# Editing a minibinder against a Clostridium J domain protein

The target is a J domain-containing protein from Clostridium, possibly one domain of it.

Target sequence: MDPYKVLGVLPHSSEGEVNQAYQKIVQTYNTDDLQDDSIKTFYTEKLNEANEAYRIISHNIACEEVREMIEDDDFVAAEARLNLVSDISSAEWNYLKGVLLLKKGWVESGVNHIKKAATLNPYNNEYVSAMNTLNQKVSSYKQNFSNAKAGGGGGGNLCGGNNNSGGGKGGLC

The starting binder has 73 residues and two helices: SRSERFVRRFIRGQADGYDRQFARLPALVPEIDRLIREHPDAAPELERLRERALDAMIGVAAPFDRALNGSPQ

A model of the two together, with the target as the first chain:
């Protein structure tokens, strides 16, 4: 289902335009005085489609507002707005929730939400990029630990070809 | 692009900020090792300090690692 086609609006339509289109459909397909069961069924399906489309579009608009608030460093407003449209089945909602949790220092929960967004929509390049970024940071932390435990100061080494050192991941000169 | 800037600012930037508060830990371990060599009489306390530094470094990575290697929620 394309929710913008269902309501007859453009993808960049304002919240007001979306509401007006939705309200027109609700008024057009009113079932209160219908006696024919076939017509009632048809109108009910149209209303159900419109309700779902309106829900989807309203959620998308809310998430875009939250993203704009985050981009403006207004994290308090972003969190308040996002909580009003909580939807754990929404990839974008989970992504933005994860960003806000990460900002608050709640790293494990934040990363879990970002991972959920990438699982819900694995073809979103931004979510993939976020996951790659986080995996790179974990690799970096593990390398720092390995270097510190081995007593690994920052000696550059040309230990390739040396038979006793520098082999393997993170141990290379 | 807008997506690239968002990831850079709010994923990488926040992870880098978290990392920065612990940036001195990896260098602390070689310093402790030198002090143990120079002061063998203080080695037991210095070894405990060394172990605390290593434990702190594990703690920095652990919440990231649990989330990334755990099951999706």
């Amino acid at each position: 289902m394309d929710p913008y086609k269902v309501l007859g609006v453009l993808p960049h339509s304002s919240e007001g335009e979306v509401n007006q289109a939705y309200q027109k459909i609700v008024q057009t397909y009113n079932t209160d005085d219908l006696q024919d069961d076939s017509i009632k069924t048809f109108y009910t399906e149209k209303l159900n489609e419109a309700n779902e489309a309106y829900r989807i579009i309203s959620h998308n608009i809310a998430c875009e507002e939250v993203r704009e608030m985050i981009e403006d460093d207004d994290f308090v407003a972003a969190e308040a707005r996002l909580n009003l449209v909580s939807d754990i089945s929404s990839a974008e909602w989970n992504y933005l929730k994860g960003v806000l949790l990460l900002k608050k220092g709640w790293v494990e929960s934040g990363v879990n939400h970002i991972k959920k967004a990438a699982t819900l929509n694995p073809y979103n390049n931004e979510y993939v990029s976020a996951m790659n970024t986080l995996n790179q940071k974990v690799s970096s932390y593990k390398q720092n630990f390995s270097n510190a435990k081995a007593g690994g100061g920052g000696g550059g080494n040309l230990c390739g070809g040396n038979n006793n050192s520098g082999g393997g991941k993170g141990g290379l000169c | 692009s807008r997506s690239e800037r968002f990831v850079r600012r709010f994923i990488r930037g926040q992870a880098d900020g978290y990392d920065r508060q612990f940036a001195r830990l990896p260098a602390l371990v070689p310093e402790i090792d030198r002090l143990i060599r120079e002061h063998p009489d203080a080695a037991p306390e210095l070894e405990r300090l060394r172990e605390r530094a290593l434990d702190a470094m594990i703690g920095v990575a652990a919440p990231f690692d649990r989330a990334l290697n755990g099951s999706p929620q």

The site is mostly helical, running from target Glu64 to about Gly153. Every complex here is modelled, so every outcome is a prediction, not a measurement. Each variant is compared with the parent, the best design so far. Edited residues are the binder's; those they touch are the target's.

## Arg66→Glu/Asn69→His

Arg66 forms a salt bridge with Glu108, while Asn69 grazes Lys115 and Lys142. Should these edits raise or lower binding?

Result: Lower it, the prediction says. His69 remains peripheral, but Glu66 puts a negative charge beside Glu108, probably turning attraction into repulsion.

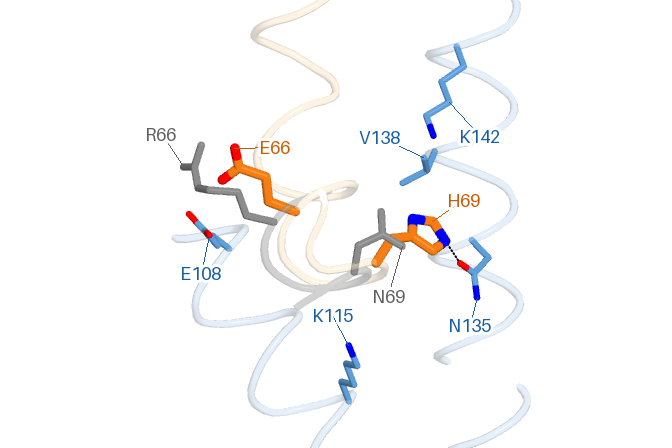
Arg66→Glu/Asn69→His near target Glu108 and Lys115, with old side chains gray, new ones orange and target residues blue. Here and below, any dashes link polar atoms that lie close in one sampled model; only those that persist from model to model count as bonds in the text.

## Val60→Phe/Leu68→Phe

Val60 rests on Tyr141. Leu68 sits among Val111, Met131, Leu134, Asn135 and Val138. Do two rings improve recognition?

Result: No, predicted recognition worsens. Both keep their partners, but binder Phe64 loses target Leu134, and other neighbors also shed contacts. The extra bulk may pry the helix outward.

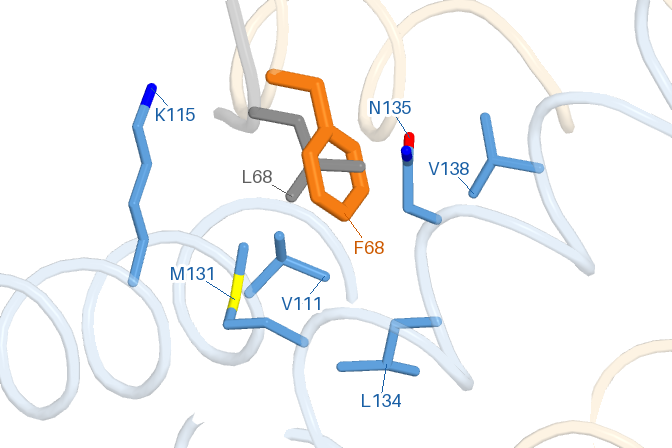
Leu68→Phe among target Val111, Met131, Leu134 and Val138.

## Asp19→Asn/Ala67→Lys

Asp19 pairs with Lys137 and touches Tyr141. Ala67 nestles against Glu108, Val111 and Asn112. Does this variant bind better?

Result: No, it is predicted to bind far worse. No reliable binding pose emerges, so explanations are tentative: asparagine cannot form a salt bridge, and lysine may crowd a snug spot near target Lys115.

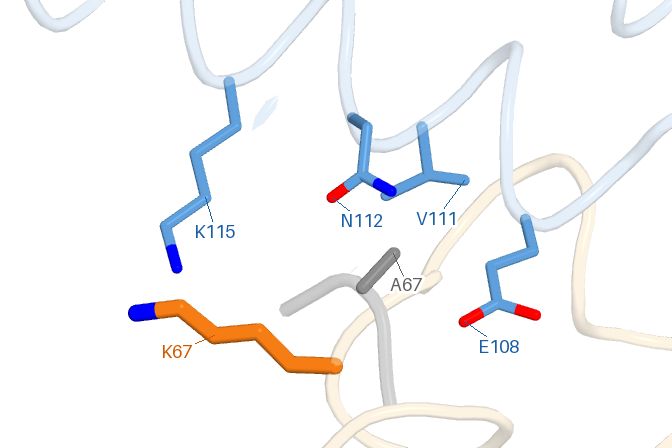
Ala67→Lys, laid onto the parent's pose, near target Glu108, Val111, Asn112 and Lys115.

## Arg12→Tyr/Gln14→Asn/Arg50→Glu

Arg12 hydrogen-bonds to Gln136, Gln14 to the Lys103 backbone, and Arg50 to the Lys149 backbone. Is binding lower or higher afterward?

Result: Lower, as modelled. Tyr12 lies against Thr133 and Lys137, but all three hydrogen bonds disappear, plausibly a shared cost.

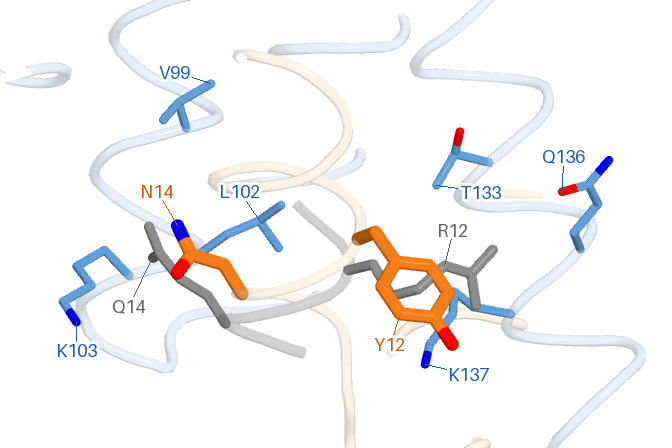
Gln14→Asn and Arg12→Tyr near target Leu102, Lys103, Thr133 and Gln136.

## Phe6→Leu/Met57→Leu/Gly70→Leu

Phe6 fits among Arg67, Ile70, Glu71, Tyr95 and Val99. Met57 covers Asn144, Phe145 and Ala148, and Gly70's backbone bonds to Lys115. What happens with three leucines?

Result: Predicted binding deteriorates sharply. The complex is too uncertain to read contacts from. Leucine may underfill the space around position 6, but no edit is isolated.

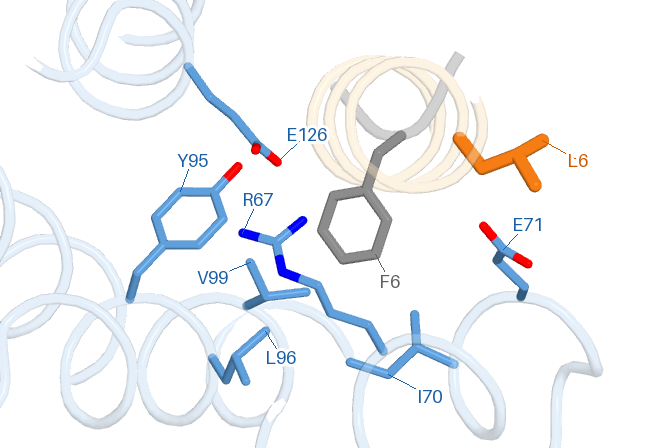
Phe6→Leu near target Ile70, Tyr95 and Val99.

## Val60→Glu/Phe64→Val

Val60 touches Tyr141, and Phe64 spans Val107, Val111, Leu134, Val138 and Tyr141. Would these edits help or hurt?

Result: They are expected to hurt badly. Val64 reaches only Val138, and Glu60 scarcely meets Tyr141. The likely problem is an emptied hydrophobic pocket with a charge placed beside it.

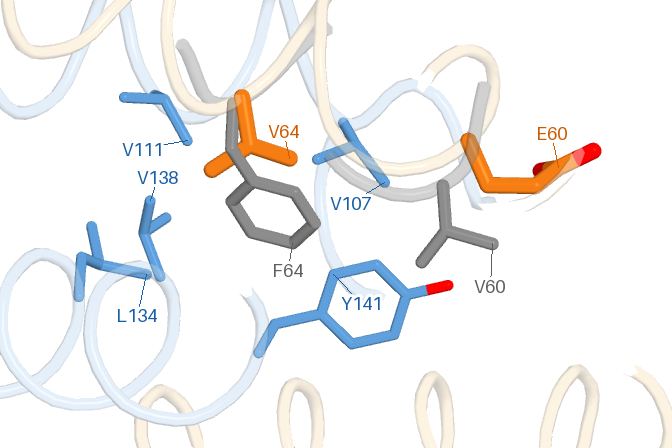
Phe64→Val and Val60→Glu near target Val107, Val111, Val138 and Tyr141.

## Ile58→Asn/Gly70→Asn

Ile58 leans on Phe145, and Gly70 bonds to Lys115 through its backbone. Should two asparagines raise or lower binding?

Result: Lower it, by prediction. The backbone bond survives, but Asn58 only brushes Phe145. A polar amide probably covers that ring less well than isoleucine.

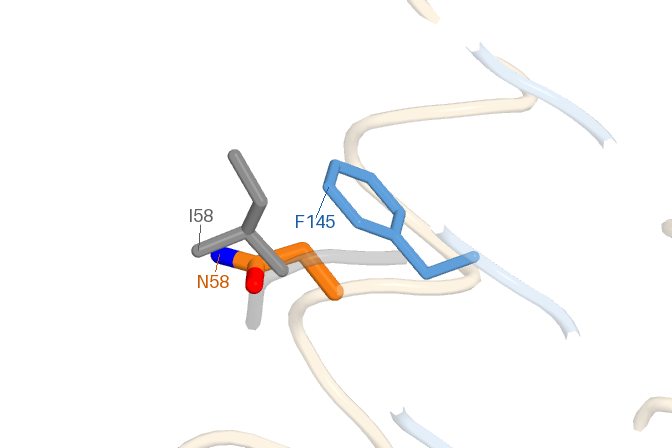
Ile58→Asn beside target Phe145.

## Asp19→Arg/Asp65→Glu

Asp19 pairs with Lys137; Asp65 pairs with Lys142 and touches Val138. Does recognition improve?

Result: No, modelled recognition declines. Glu65 keeps its salt bridge, though it leaves Val138. Arg19 keeps Tyr141 but cannot pair with Lys137. Like the asparagine variant, this suggests position 19 needs its negative charge.

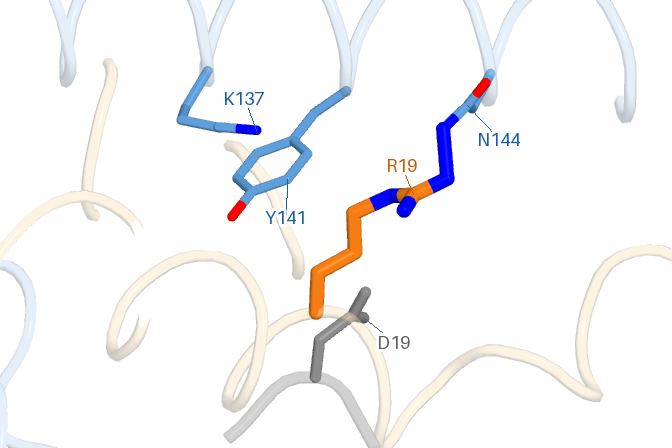
Asp19→Arg near target Lys137 and Tyr141.

## Arg2→Ala/Phe64→Ala

Arg2 forms salt bridges with target Glu64 and Glu71, while binder Phe64 fills the pocket around Val111. Does this variant bind better?

Result: No, predicted binding falls. Ala2 makes no lasting contact and Ala64 barely reaches the pocket, so both losses probably matter. The drop is milder than with Val60→Glu/Phe64→Val, hinting that Glu60 adds its own penalty there.

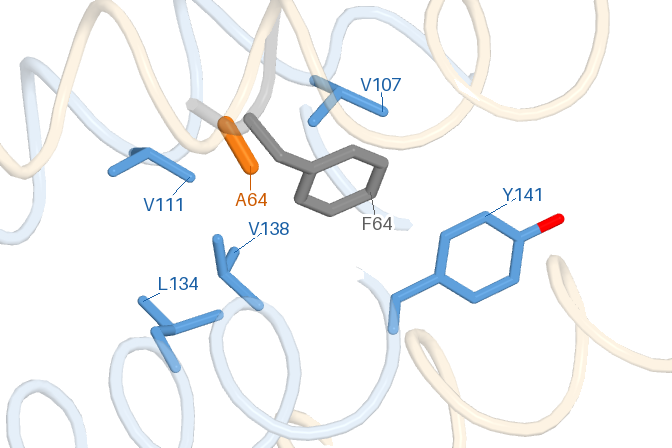
Phe64→Ala facing target Val107, Val111 and Val138.

## Pro30→Ala/Glu45→Ala/Arg48→Lys

None of these residues steadily touches the target. Is binding lower or higher afterward?

Result: Higher, as computed, and this variant becomes the parent. The replacements also stay clear of the target. Binder Arg50 gains a bond to the target's Ala148 backbone, but so do several weaker variants. Alanine favors helices, so a steadier fold is one possible explanation.

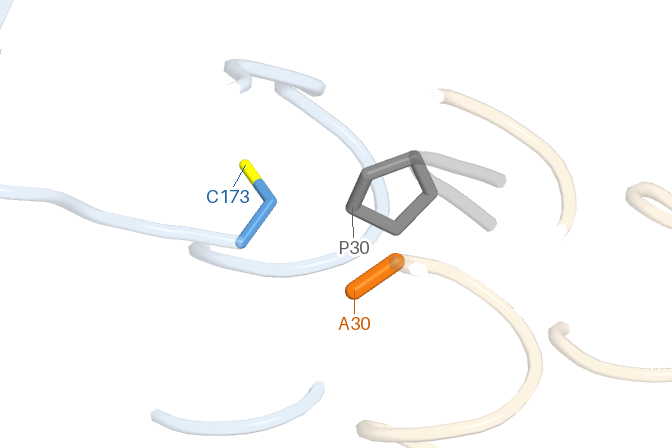
Pro30→Ala, with target Cys173.

## Pro26→Ala/Ser71→Thr

In this parent, neither residue holds a target contact. What happens to binding?

Result: Predicted binding improves, and both edits carry forward. Neither new residue engages the target, but binder Phe22 settles onto target Tyr141 and Asn144, which binder Val60 and Met57 respectively release. Proline lacks the backbone hydrogen that helices use, so removing it may let the first helix reseat.

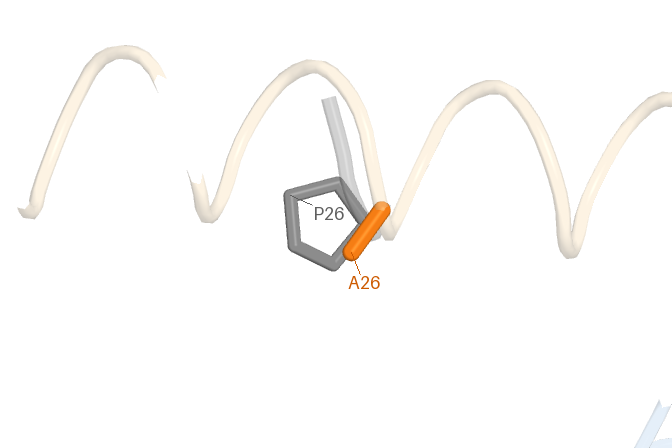
Pro26→Ala, with no target residue close enough to draw.

## Phe6→Trp/Arg37→Met/Ala61→Val

Phe6 sits between Ile70, Tyr95 and Val99, now also touching Glu126. Arg37 is free, and Ala61 meets Tyr141. Would these edits help or hurt?

Result: Neither, really, in the prediction, so the parent stays. Trp6 trades Val99 for Leu96, Val61 adds Val138, and Met37 grazes Gly153. A larger, mostly nonpolar ring appears tolerated at position 6.

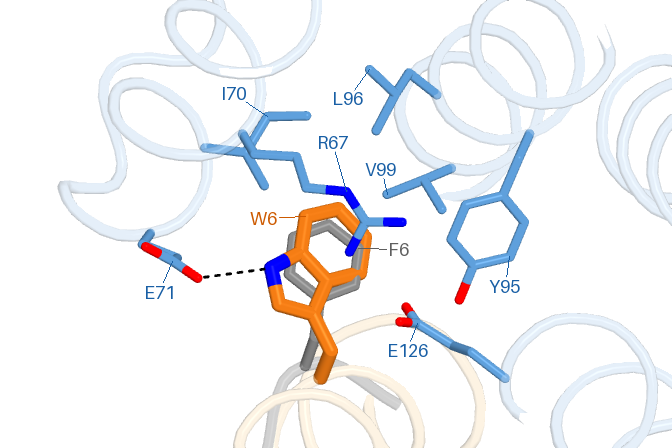
Phe6→Trp among target Ile70, Tyr95, Leu96 and Val99.

## Phe6→Tyr/Val7→Gly/Asn69→Gln

Beside Phe6's pocket, Val7 touches Glu126, Ser129 and Ala130. Asn69 skims Lys142. Should binding rise or fall?

Result: It is predicted to fall. Tyr6 hydrogen-bonds to Glu71 but leaves Ile70, Tyr95 and Val99. Gly7 makes little contact, and Gln69 changes little. The hydroxyl may draw the ring out, while glycine may loosen the helix.

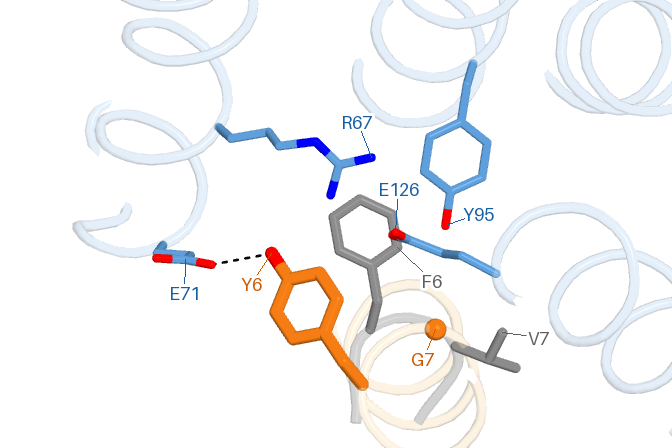
Phe6→Tyr and Val7→Gly near target Glu71, Tyr95 and Glu126, with the old binder laid onto the new pose.

## Arg12→Thr/Gln14→Asp

Arg12 now hydrogen-bonds to Thr133, and Gln14 lies against Leu102 and Lys103. Does recognition improve?

Result: No, predicted recognition is about the same, and the parent stays. Thr12 only grazes Thr133, and Asp14 lets go. These contacts seem dispensable, so the earlier decline may owe more to Arg50→Glu or to the particular replacements.

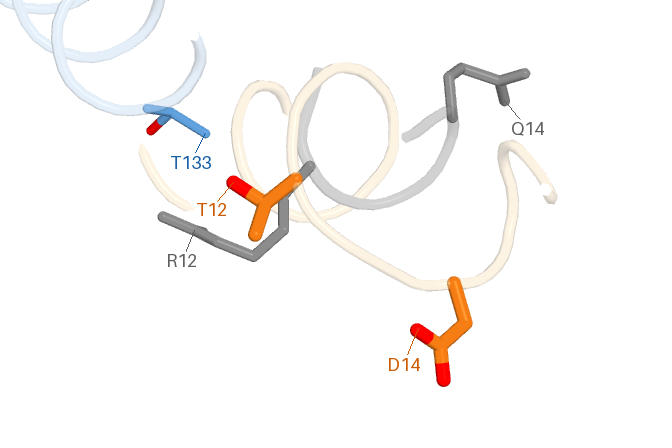
Gln14→Asp and Arg12→Thr with target Thr133, the old binder laid onto the new pose.

## Phe6→Tyr/Arg9→Ala/Ala67→Gln

Phe6 occupies its pocket, Arg9 binds Asp73 and the Glu71 backbone, and Ala67 abuts Glu108, Val111 and Asn112. Does this variant bind better?

Result: No, it is expected to bind much worse. Tyr6 again abandons Tyr95 and Val99, this time bonding to Asp73. Ala9 loses both links, and binder Arg2 loses target Glu64. Gln67 keeps its contacts and adds a hydrogen bond to Glu108, so the damage probably centers on the first helix.

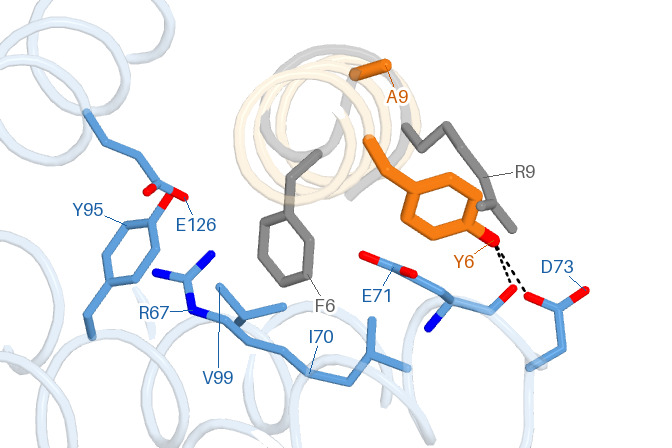
Phe6→Tyr and Arg9→Ala near target Glu71, Asp73, Tyr95 and Val99.

## Ala15→Val/Gly17→Pro

Ala15 touches Lys137, while Gly17 has no steady partner. Is binding lower or higher afterward?

Result: Higher, as modelled, and both edits are kept. Val15 still touches Lys137, Pro17 stays free, and binder Asp16 loses its salt bridge to Lys137. The contacts do not explain the gain; valine may cover the lysine's hydrocarbon stem better, or proline may restrain a flexible stretch.

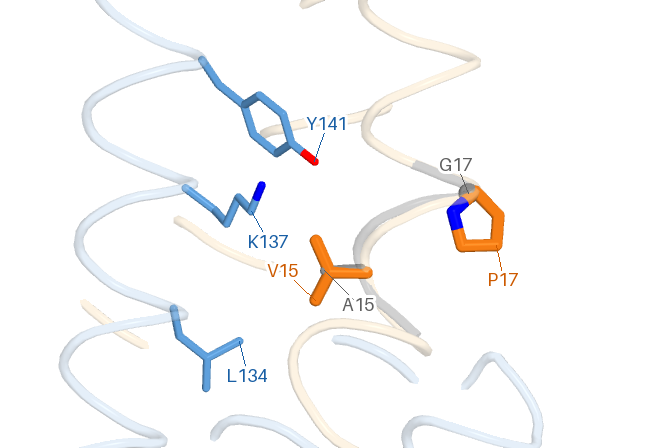
Ala15→Val and Gly17→Pro near target Leu134, Lys137 and Tyr141.

## The final design

The best design carries Ala15→Val/Gly17→Pro/Pro26→Ala/Pro30→Ala/Glu45→Ala/Arg48→Lys/Ser71→Thr. It is predicted to bind far better than the start, with a confidently modelled interface.

Final sequence: SRSERFVRRFIRGQVDPYDRQFARLAALVAEIDRLIREHPDAAPALEKLRERALDAMIGVAAPFDRALNGTPQ

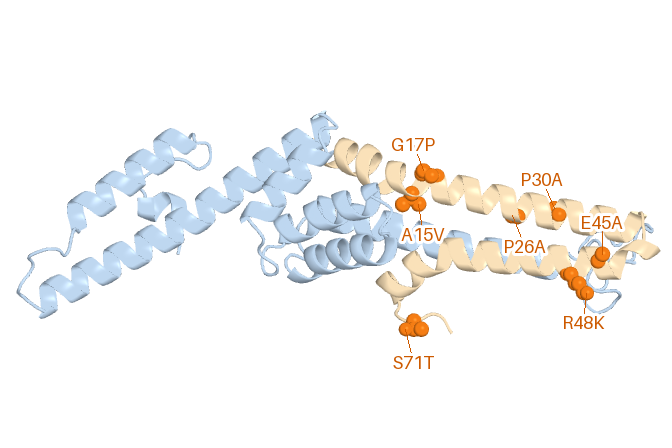
The final complex, with the target pale blue, the binder pale orange and changed side chains as orange spheres.

## What this target wants

Because edits come in groups, each position's role is inferred. The predictions favor two aromatic anchors on the binder: phenylalanine, or possibly tryptophan, at 6 against target Ile70 and Tyr95, and Phe64 against target Val107, Val111 and Tyr141. Binder Phe10, Phe22, Ile58 and Leu68 extend this nonpolar core.

Around it, they favor complementary charges: binder Arg2, Arg9 and Arg66 facing target acids, and binder Asp19 and Asp65 facing target Lys137 and Lys142.

They disfavor shrinking the anchors, tyrosine at 6, polar residues at 58 or 60, extra bulk around 67 and 68, and reversed salt-bridge charges. The predicted gains come mostly from positions that do not touch the target, and each involves adding or removing a proline, suggesting that helix shape is worth tuning while the anchors stay in place.